Engineer: The target is a YhcH/YjgK/YiaL family protein from Dialister, with this sequence: MITGDIHHLEAYEKQLPPFISQCLRAVRDFDFASVPDGKYELLGCTMSVESPVTEPEEDRKLEGHKKFIDIQYEIRGEEEWIGVETIFDSPRVVESHEDRDLYFFASHKEKESKVYFTEGRFAVFFPEDLHRPLCQGKQGKEILRKAVMKVPVDKVR

The starting design is an 80-residue minibinder: SKLTIEEIKAKAREQYKLFAKGELSLEEMRKFLIELLRVFPDDNEALQALIRAYQKYDNPGYSSKEDFLKAYRAFLKANQ

The two are predicted to dock like this:
């Protein structure tokens, strides 16, 4: 997992796979303010733009992907946090949706890292980075706006 | 320090009037809808519908102000 500030990508680019850096620049330069929520194509990848409501952490599921890398970008938000657990802690798979490349896991909350997202924050979740998104902060529920770009692992590895 | 549910219902009626007149910005309305989400129970169907209407309206060209205001009036009626 790599997290940072979309407005300072030059600080991260030498530490990123080249195609991931290209995707992040495309996300930075995308005019979210002039388009509705929906699905868009960016560098041959699907980018979903959504305005979800955060939830109590106990209502959020730990998820992972085998074929795609997630780039998540906080277009608007203040207190969202995402729980992150390495697949190498061997969490039990509790649901499998192979046709959607989506797997849910029983989280070991004591092994979880919290990653706080504010407006302008990005994160890159590789298949090894299991993530529990949309967790509410101390103030409670929040209406976000987020981009999630699905990058095929085959374009990077 | 959160408003009670009865206090926020009264505020919701005032916020509707201001927004309909163009005296409340969309950003100010978003912040108020966040207050509603923090006070109302998660299973309030009229609030859920109002939030969905906001999510559609907050997007350029996705829905109209009138569609949002219709959902807001339905919310006020359901939660008198």
């Amino acid at each position: 997992m790599i997290t940072g500030d979309i407005h300072h990508l030059e600080a991260y680019e030498k530490q990123l796979p080249p195609f991931i850096s290209q995707c992040l620049r495309a996300v930075r330069d995308f005019d979210f303010a002039s388009v509705p929520d929906g699905k868009y194509e960016l560098l041959g990848c699907t980018m979903s733009v959504e305005s979800p409501v955060t939830e109590p952490e106990e209502d959020r599921k730990l998820e992972g992907h085998k074929k795609f890398i997630d780039i998540q970008y906080e277009i608007r938000g203040e207190e969202e946090w995402i729980g992150v657990e390495t697949i190498f802690d061997s969490p039990r798979v509790v649901e499998s949706h192979e046709d959607r490349d989506l797997y849910f896991f029983a989280s070991h909350k004591e092994k979880e890292s919290k990653v706080y997202f504010t407006e302008g924050r990005f994160a890159v979740f590789f298949p090894e980075d299991l993530h529990r998104p949309l967790c509410q902060g101390k103030q409670g529920k929040e209406i976000l706006r987020k981009a999630v770009m699905k990058v095929p692992v085959d374009k990077v590895r | 320090s959160k408003l009670t549910i009865e206090e926020i219902k009264a505020k919701a009626r005032e916020q509707y009037k201001l927004f309909a007149k163009g005296e409340l910005s969309l950003e100010e309305m978003r912040k108020f809808l966040i207050e509603l989400l923090r006070v109302f129970p998660d299973d309030n169907e009229a609030l859920q519908a109002l939030i969905r209407a906001y999510q559609k309206y907050d997007n350029p060209g996705y829905s109209s102000k009138e569609d949002f205001l219709k959902a807001y009036r339905a919310f006020l009626k359901a939660n008198q």

Where does it sit?

Analyst: Mostly against target loops. From the binder's second helix, Ile34 and Leu37 meet target Ile143, while Arg38 hydrogen bonds to the backbone of target Gln139 and Lys141. The third helix reaches target Ser51 and Arg76, and the loop after it lies along target Ser34 to Asp37. These structures and every effect on binding are computed, and none has been tested by experiment.

Engineer: With the starting design as our reference, what does changing binder tyrosine 62 to phenylalanine do?

Analyst: Predicted binding is essentially unchanged, so the reference stays. In the loop after the third helix, Tyr62 rests against target Pro36, whereas phenylalanine only grazes target Asp37. Binder Pro60 also loses contact with target Val35. Neither these contacts nor the tyrosine hydroxyl seems to matter much here.

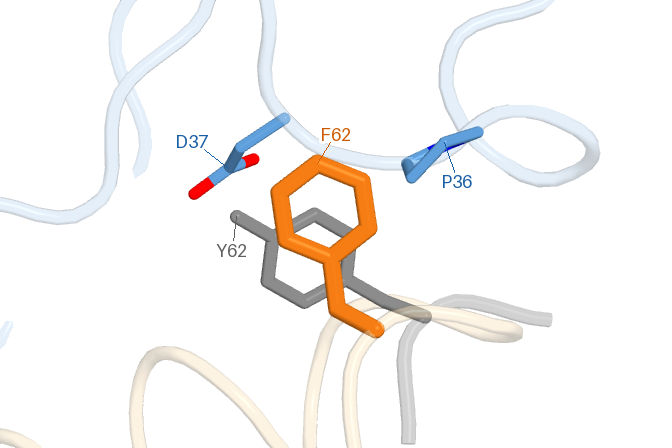
Tyrosine 62 to phenylalanine is shown with the old side chain in gray, the new one in orange, and target Pro36 and Asp37 in blue. Only one of the repeated predictions is pictured each time, with dashes for its possible hydrogen bonds; a bond that most other predictions lack is treated as absent in the text.

Engineer: What about isoleucine 51 to valine with glutamine 55 to valine?

Analyst: That is a large predicted gain, and this mutant becomes the reference. Both positions are in the third helix. Ile51 only brushes target Val53 and Ile143, while Val51 settles against Ile143. Val55 keeps the glutamine's contact with target Ser51 but gives up its hydrogen bond to that backbone, and binder Asn59 no longer presses against target Asp37. Compact nonpolar side chains may let the helix seat better, though neither substitution can be credited alone.

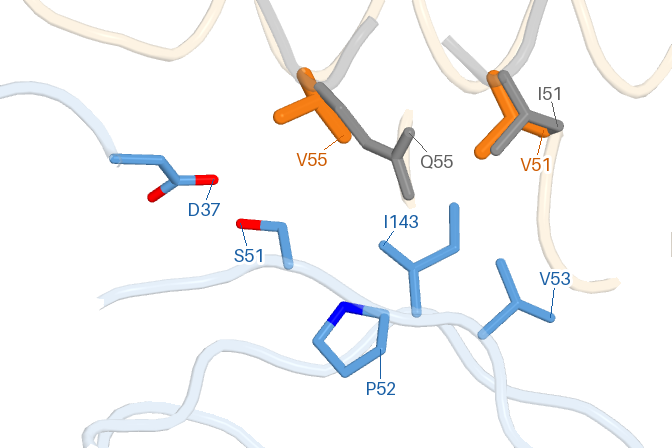
Isoleucine 51 to valine and glutamine 55 to valine are shown with target Ser51, Val53 and Ile143.

Engineer: And leucine 37 to aspartate?

Analyst: It is expected to reduce affinity sharply. Leu37, in the second helix, nestles among target Val53, Lys141 and Ile143, and the mutant has no reliable modelled placement. Aspartate is shorter and costly to remove from water, so it probably suits this largely nonpolar patch poorly.

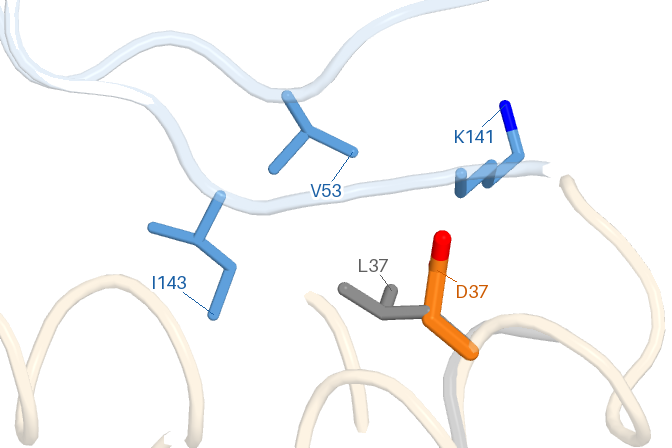
Leucine 37 to aspartate is overlaid on the reference pose beside target Val53, Lys141 and Ile143.

Engineer: How do arginine 38 to isoleucine and aspartate 42 to isoleucine fare together?

Analyst: The mutant is predicted to bind far worse. In the reference, Arg38 hydrogen bonds to the backbone of target Gln139 and Lys141, and Asp42, in the following loop, forms a salt bridge with that lysine. Isoleucine side chains can do neither, which may be why no convincing complex emerges.

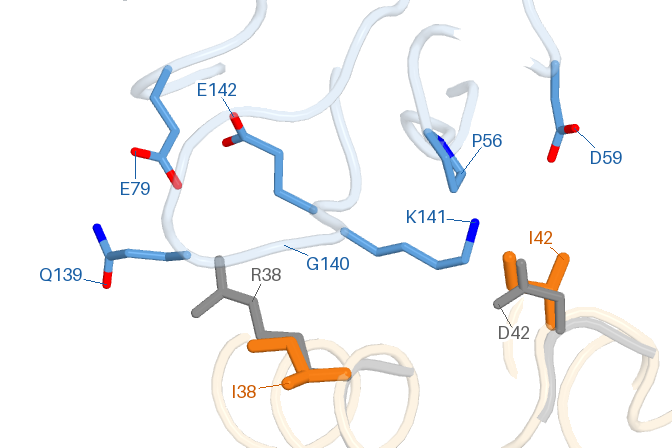
Isoleucines replacing arginine 38 and aspartate 42 are overlaid on the reference pose near target Gln139, Gly140 and Lys141.

Engineer: Take arginine 30 to aspartate with tyrosine 54 to phenylalanine.

Analyst: The pair is predicted to impair binding severely. Arg30, in the second helix, lies against target Arg76 despite their like charges, and Tyr54, in the third, lightly touches target Arg76 and Ile143. Aspartate might look like a better partner for that arginine, yet the mutant cannot be placed with confidence. The charge reversal and the lost hydroxyl cannot be judged separately.

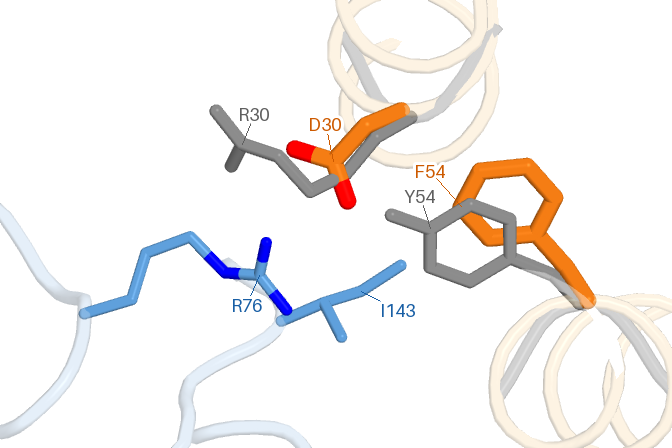
Arginine 30 to aspartate and tyrosine 54 to phenylalanine are overlaid on the reference pose with target Arg76 and Ile143.

Engineer: What comes of phenylalanine 40 to leucine with glutamine 48 to aspartate?

Analyst: They are expected to help, and both carry forward into the new reference. Neither loop position 40 nor third-helix position 48 touches the target consistently, before or after. Binder Arg30 does gain a hydrogen bond to the backbone of target Ile143, so the effect may be indirect, but the contacts do not establish a cause.

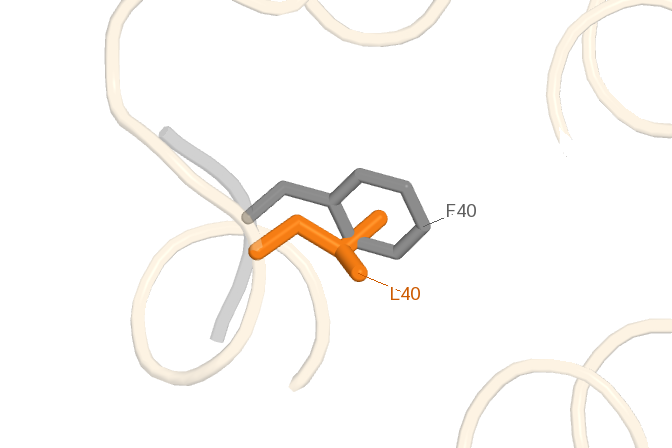
Phenylalanine 40 to leucine is shown, with no target residue near enough to draw.

Engineer: And arginine 38 to lysine with proline 60 to isoleucine?

Analyst: A large predicted loss. Lysine keeps the hydrogen bond to the backbone of target Gln139 but loses both the bond and the packing with target Lys141. In the binder loop, Ile60 retains the proline's contact with target Ser34 but not Val35. Arginine's branched tip may bridge backbone groups in a way lysine cannot, although the loop substitution could also contribute.

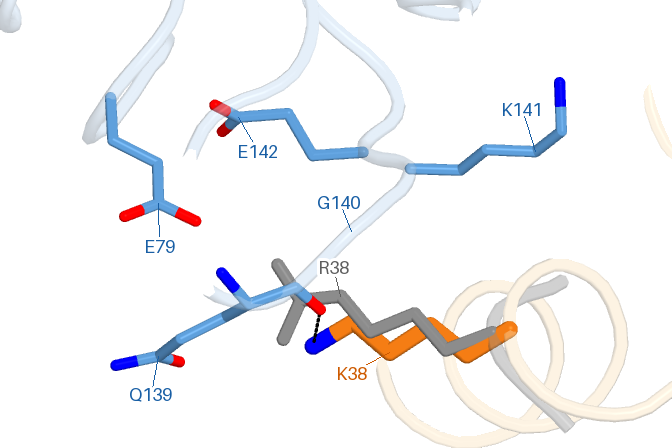
Arginine 38 to lysine is shown beside target Gln139, Gly140 and Lys141.

Engineer: What about arginine 38 to proline with aspartate 42 to methionine?

Analyst: This is expected to hurt badly, and the mutant's position on the target is unresolved. The new side chains cannot reproduce Arg38's hydrogen bonds to the target backbone or Asp42's salt bridge with target Lys141. Proline may also distort the second helix.

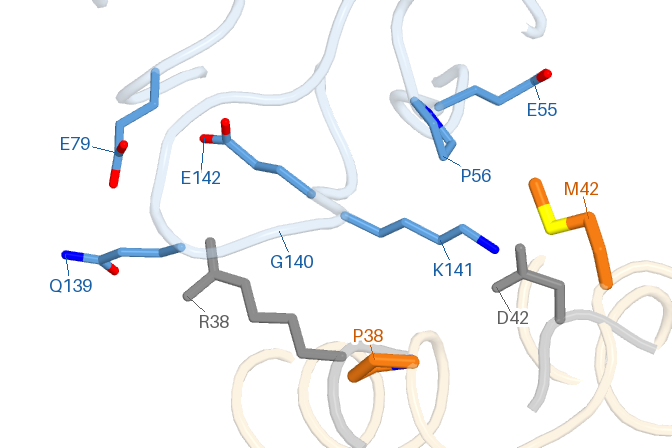
Arginine 38 to proline and aspartate 42 to methionine are shown near target Gln139 to Glu142.

Engineer: Suppose leucine 37 to aspartate comes with arginine 38 to methionine.

Analyst: Predicted binding is far worse, with no dependable pose. This removes both the leucine lying against target Val53 and Ile143 and the arginine bonded to the target loop. Aspartate at binder position 37 already gives a large predicted loss alone, so methionine's share is unknown.

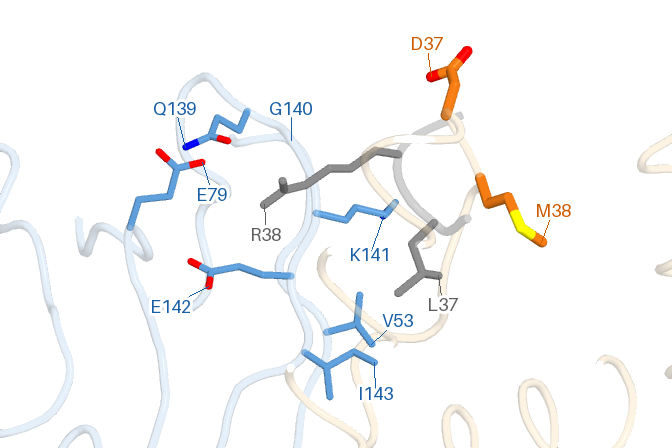
Leucine 37 to aspartate and arginine 38 to methionine are overlaid on the reference pose with target Val53 and Gln139 to Ile143.

Engineer: How does aspartate 58 to glutamate compare?

Analyst: It is predicted to impair binding. Both side chains form a salt bridge from the third helix to target Arg76, so the contacts do not explain the difference. Perhaps the longer, more flexible glutamate costs more to hold in place.

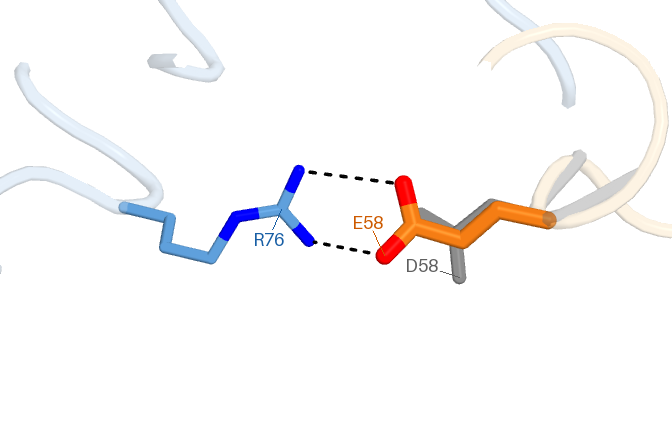
Aspartate 58 to glutamate is shown with target Arg76.

Engineer: And lysine 2 to glutamine with arginine 38 to glutamate?

Analyst: Expected affinity falls steeply. Lys2, near the binder's amino terminus, only skims target Gln139, while Arg38 bonds to that residue's backbone and to that of target Lys141. No trustworthy arrangement emerges for the mutant. Charged glutamate cannot donate those hydrogen bonds, which offers a plausible reason, though its effect is not isolated.

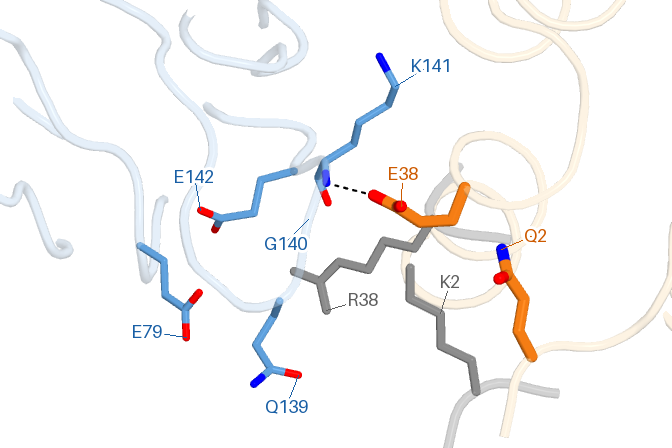
Lysine 2 to glutamine and arginine 38 to glutamate are shown with target Glu79 and Gln139 to Glu142.

Engineer: What does tyrosine 62 to glutamate do?

Analyst: It is predicted to improve binding, and this mutant becomes the reference. By this stage Tyr62 has no consistent target contact, whereas Glu62 rests against target Pro36. No salt bridge appears, so the benefit may come from its methylene groups meeting the proline ring while the charged end stays in water.

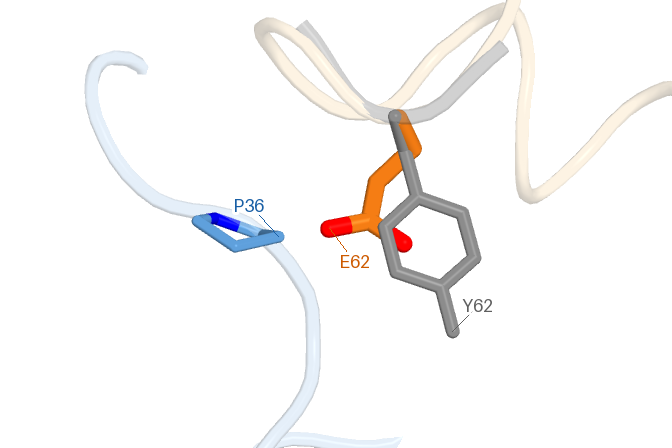
Tyrosine 62 to glutamate is shown with target Pro36.

Engineer: How about aspartate 42 to serine with proline 60 to glutamate?

Analyst: That mutant is predicted to bind worse. Binder position 42 only grazes target Lys141 with either side chain. Glu60 loses the proline's contacts with target Ser34 and Val35, and binder Glu62 leaves target Pro36, although binder Asn59 gains a hydrogen bond to target Asp37. Proline's rigidity may help position this loop, but the serine could matter too.

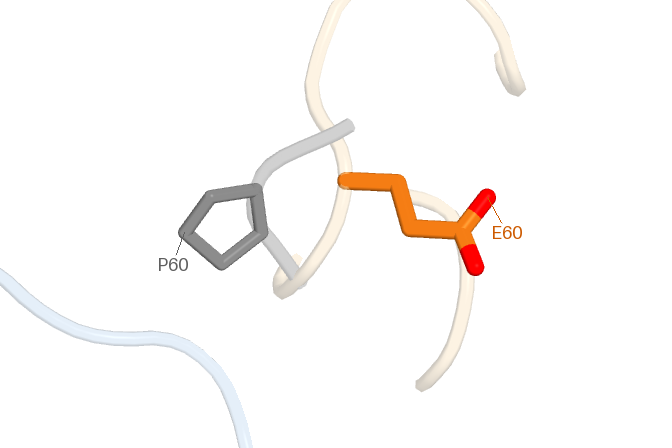
Proline 60 to glutamate is shown with the old binder overlaid on the new pose and no target residue near enough to draw.

Engineer: And arginine 30 to glycine with isoleucine 34 to valine?

Analyst: Together they are expected to reduce affinity. Glycine gives up the contact with target Arg76 and just brushes target Ile143. Val34 still meets Ile143 but lacks the isoleucine's contact with target Glu142. The second helix seems to cover less of the target, and glycine may also make it less stable.

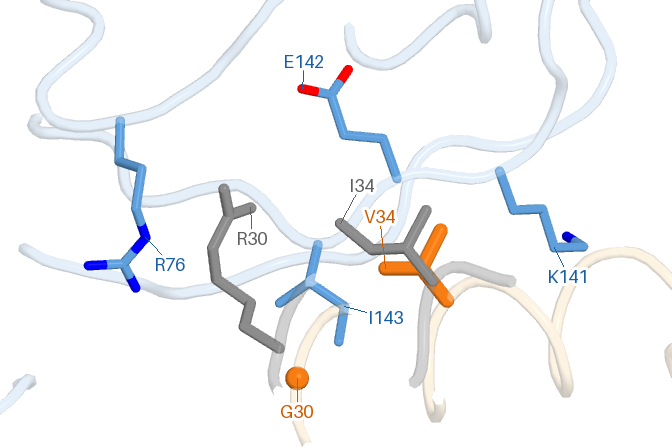
Arginine 30 to glycine and isoleucine 34 to valine are shown with target Arg76, Glu142 and Ile143.

Engineer: What happens with isoleucine 34 to phenylalanine and leucine 37 to lysine?

Analyst: The predicted loss is large, and the binding pose is uncertain. In the reference, both side chains lie against target Ile143. A bulky ring and a charged group probably fit that nonpolar surface poorly, though either could account for most of the effect.

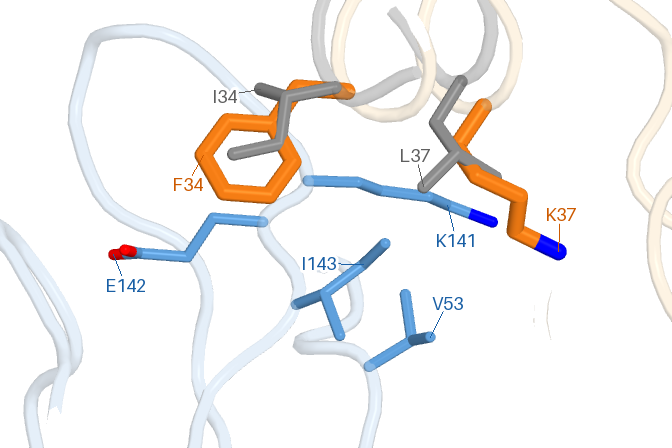
Isoleucine 34 to phenylalanine and leucine 37 to lysine are shown with target Val53 and Lys141 to Ile143.

Engineer: Consider isoleucine 34 to lysine with valine 55 to lysine.

Analyst: This mutant is predicted to bind much worse. Lys34 forms salt bridges with target Glu78 and Glu142, Lys55 adds a hydrogen bond to the backbone of target Ser51, and binder Asn59 gains contacts with target Asp37. However, binder positions 34 and 51 both lose their packing against target Ile143. The new polar interactions apparently cannot make up for that nonpolar contact.

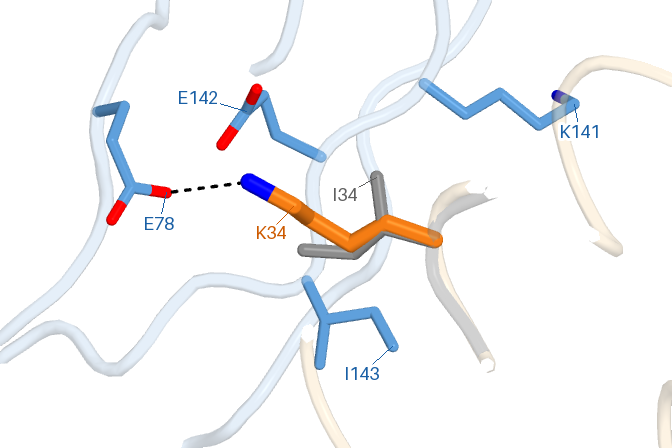
Isoleucine 34 to lysine is shown with target Glu78, Glu142 and Ile143.

Engineer: What about valine 51 to tyrosine with aspartate 58 to tryptophan?

Analyst: They are expected to hurt greatly. Tyr51 keeps contact with target Ile143, adds target Val53 and hydrogen bonds to the backbone of target Ser51. Trp58 lies against target Arg76 and Arg145 but forfeits the aspartate's salt bridge. Elsewhere, binder Arg38 and Asp42 gain salt bridges, while Ile34 loses target Glu142 and Arg38 loses target Gly140. The large rings may disturb the fit, or the lost charge pair may be responsible.

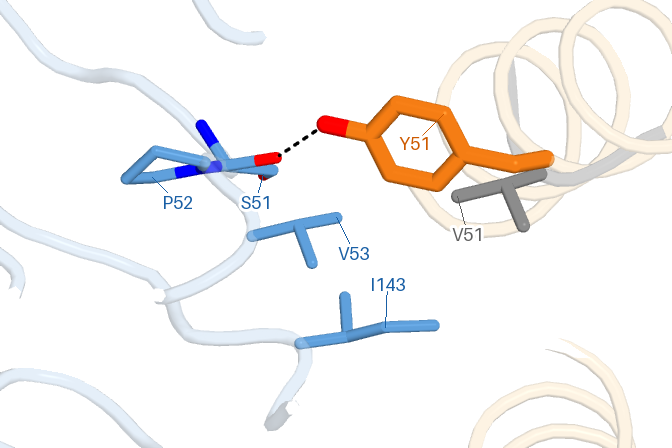
Valine 51 to tyrosine is shown with target Ser51, Pro52, Val53 and Ile143.

Engineer: And aspartate 42 to glutamate with glutamate 62 to phenylalanine?

Analyst: A large predicted loss. Glu42 turns a glancing contact with target Lys141 into a salt bridge, while Phe62 loses the glutamate's contact with target Pro36. Giving up Glu62 plausibly contributes, but the contacts do not account for the size of the effect.

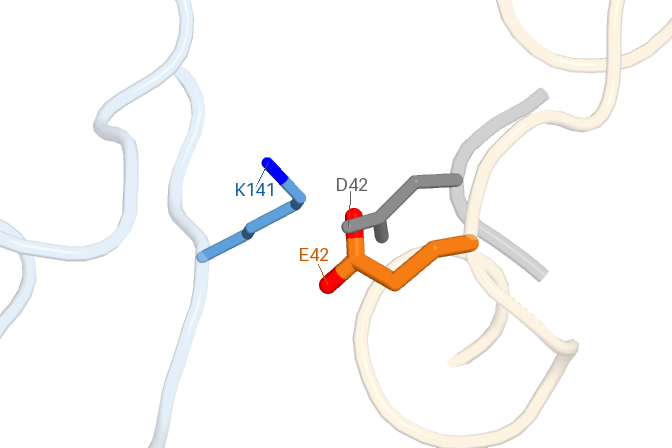
Aspartate 42 to glutamate is shown with target Lys141.

Engineer: How does leucine 33 to lysine fare?

Analyst: It is predicted to impair binding severely. Leu33 has only marginal contact with target Ile143, yet the mutant has no credible modelled placement. The leucine may support the second helix within the binder's own fold, where a charge could be disruptive.

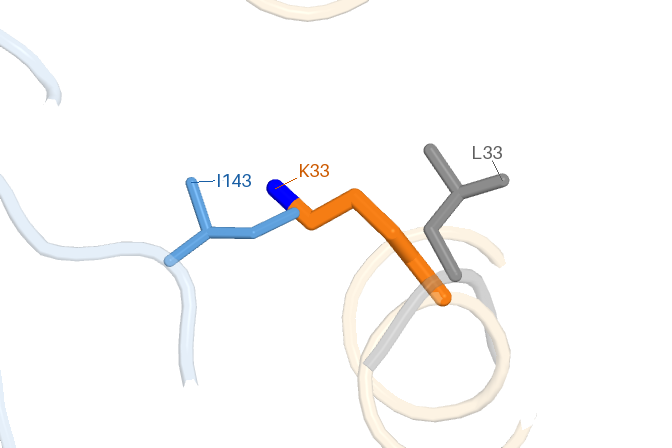
Leucine 33 to lysine is overlaid on the reference pose beside target Ile143.

Engineer: Which design comes out best overall?

Analyst: The current reference, with this sequence: SKLTIEEIKAKAREQYKLFAKGELSLEEMRKFLIELLRVLPDDNEALDALVRAYVKYDNPGESSKEDFLKAYRAFLKANQ

It carries phenylalanine 40 to leucine, glutamine 48 to aspartate, isoleucine 51 to valine, glutamine 55 to valine and tyrosine 62 to glutamate. It is predicted to bind far better than the starting design, and its interface is modelled with confidence.

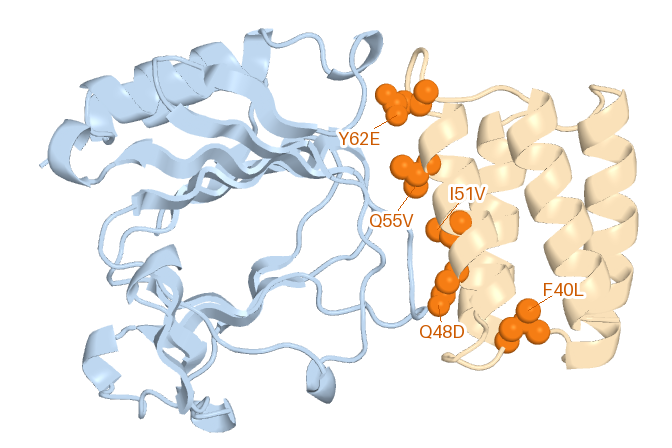
The whole final complex is shown with the target in pale blue, the binder in pale orange and the substituted side chains as orange spheres.

Engineer: So what does this target want from a binder?

Analyst: The predictions favor modestly sized aliphatic side chains at the center: binder Ile34, Leu37 and Val51 around target Ile143, with Val55 against target Ser51. Around them, they favor arginine at binder position 38 to bond with the backbone of target Gln139 and Lys141, and aspartate over glutamate at 58 to pair with target Arg76. Binder Arg30 and Tyr54 also meet that arginine, the tyrosine through a hydrogen bond. In the binder loop, Pro60 and Glu62 are favored along target Ser34 to Pro36.

They disfavor lysine at binder position 33 and aspartate at 37. From paired substitutions, where blame is less certain, they also disfavor replacing Arg38, Arg30 or Pro60, putting lysines at 34, 37 or 55, and adding large rings at 34, 51 or 58. Extra salt bridges and hydrogen bonds bring no predicted gain when the packing around target Ile143 is given up for them.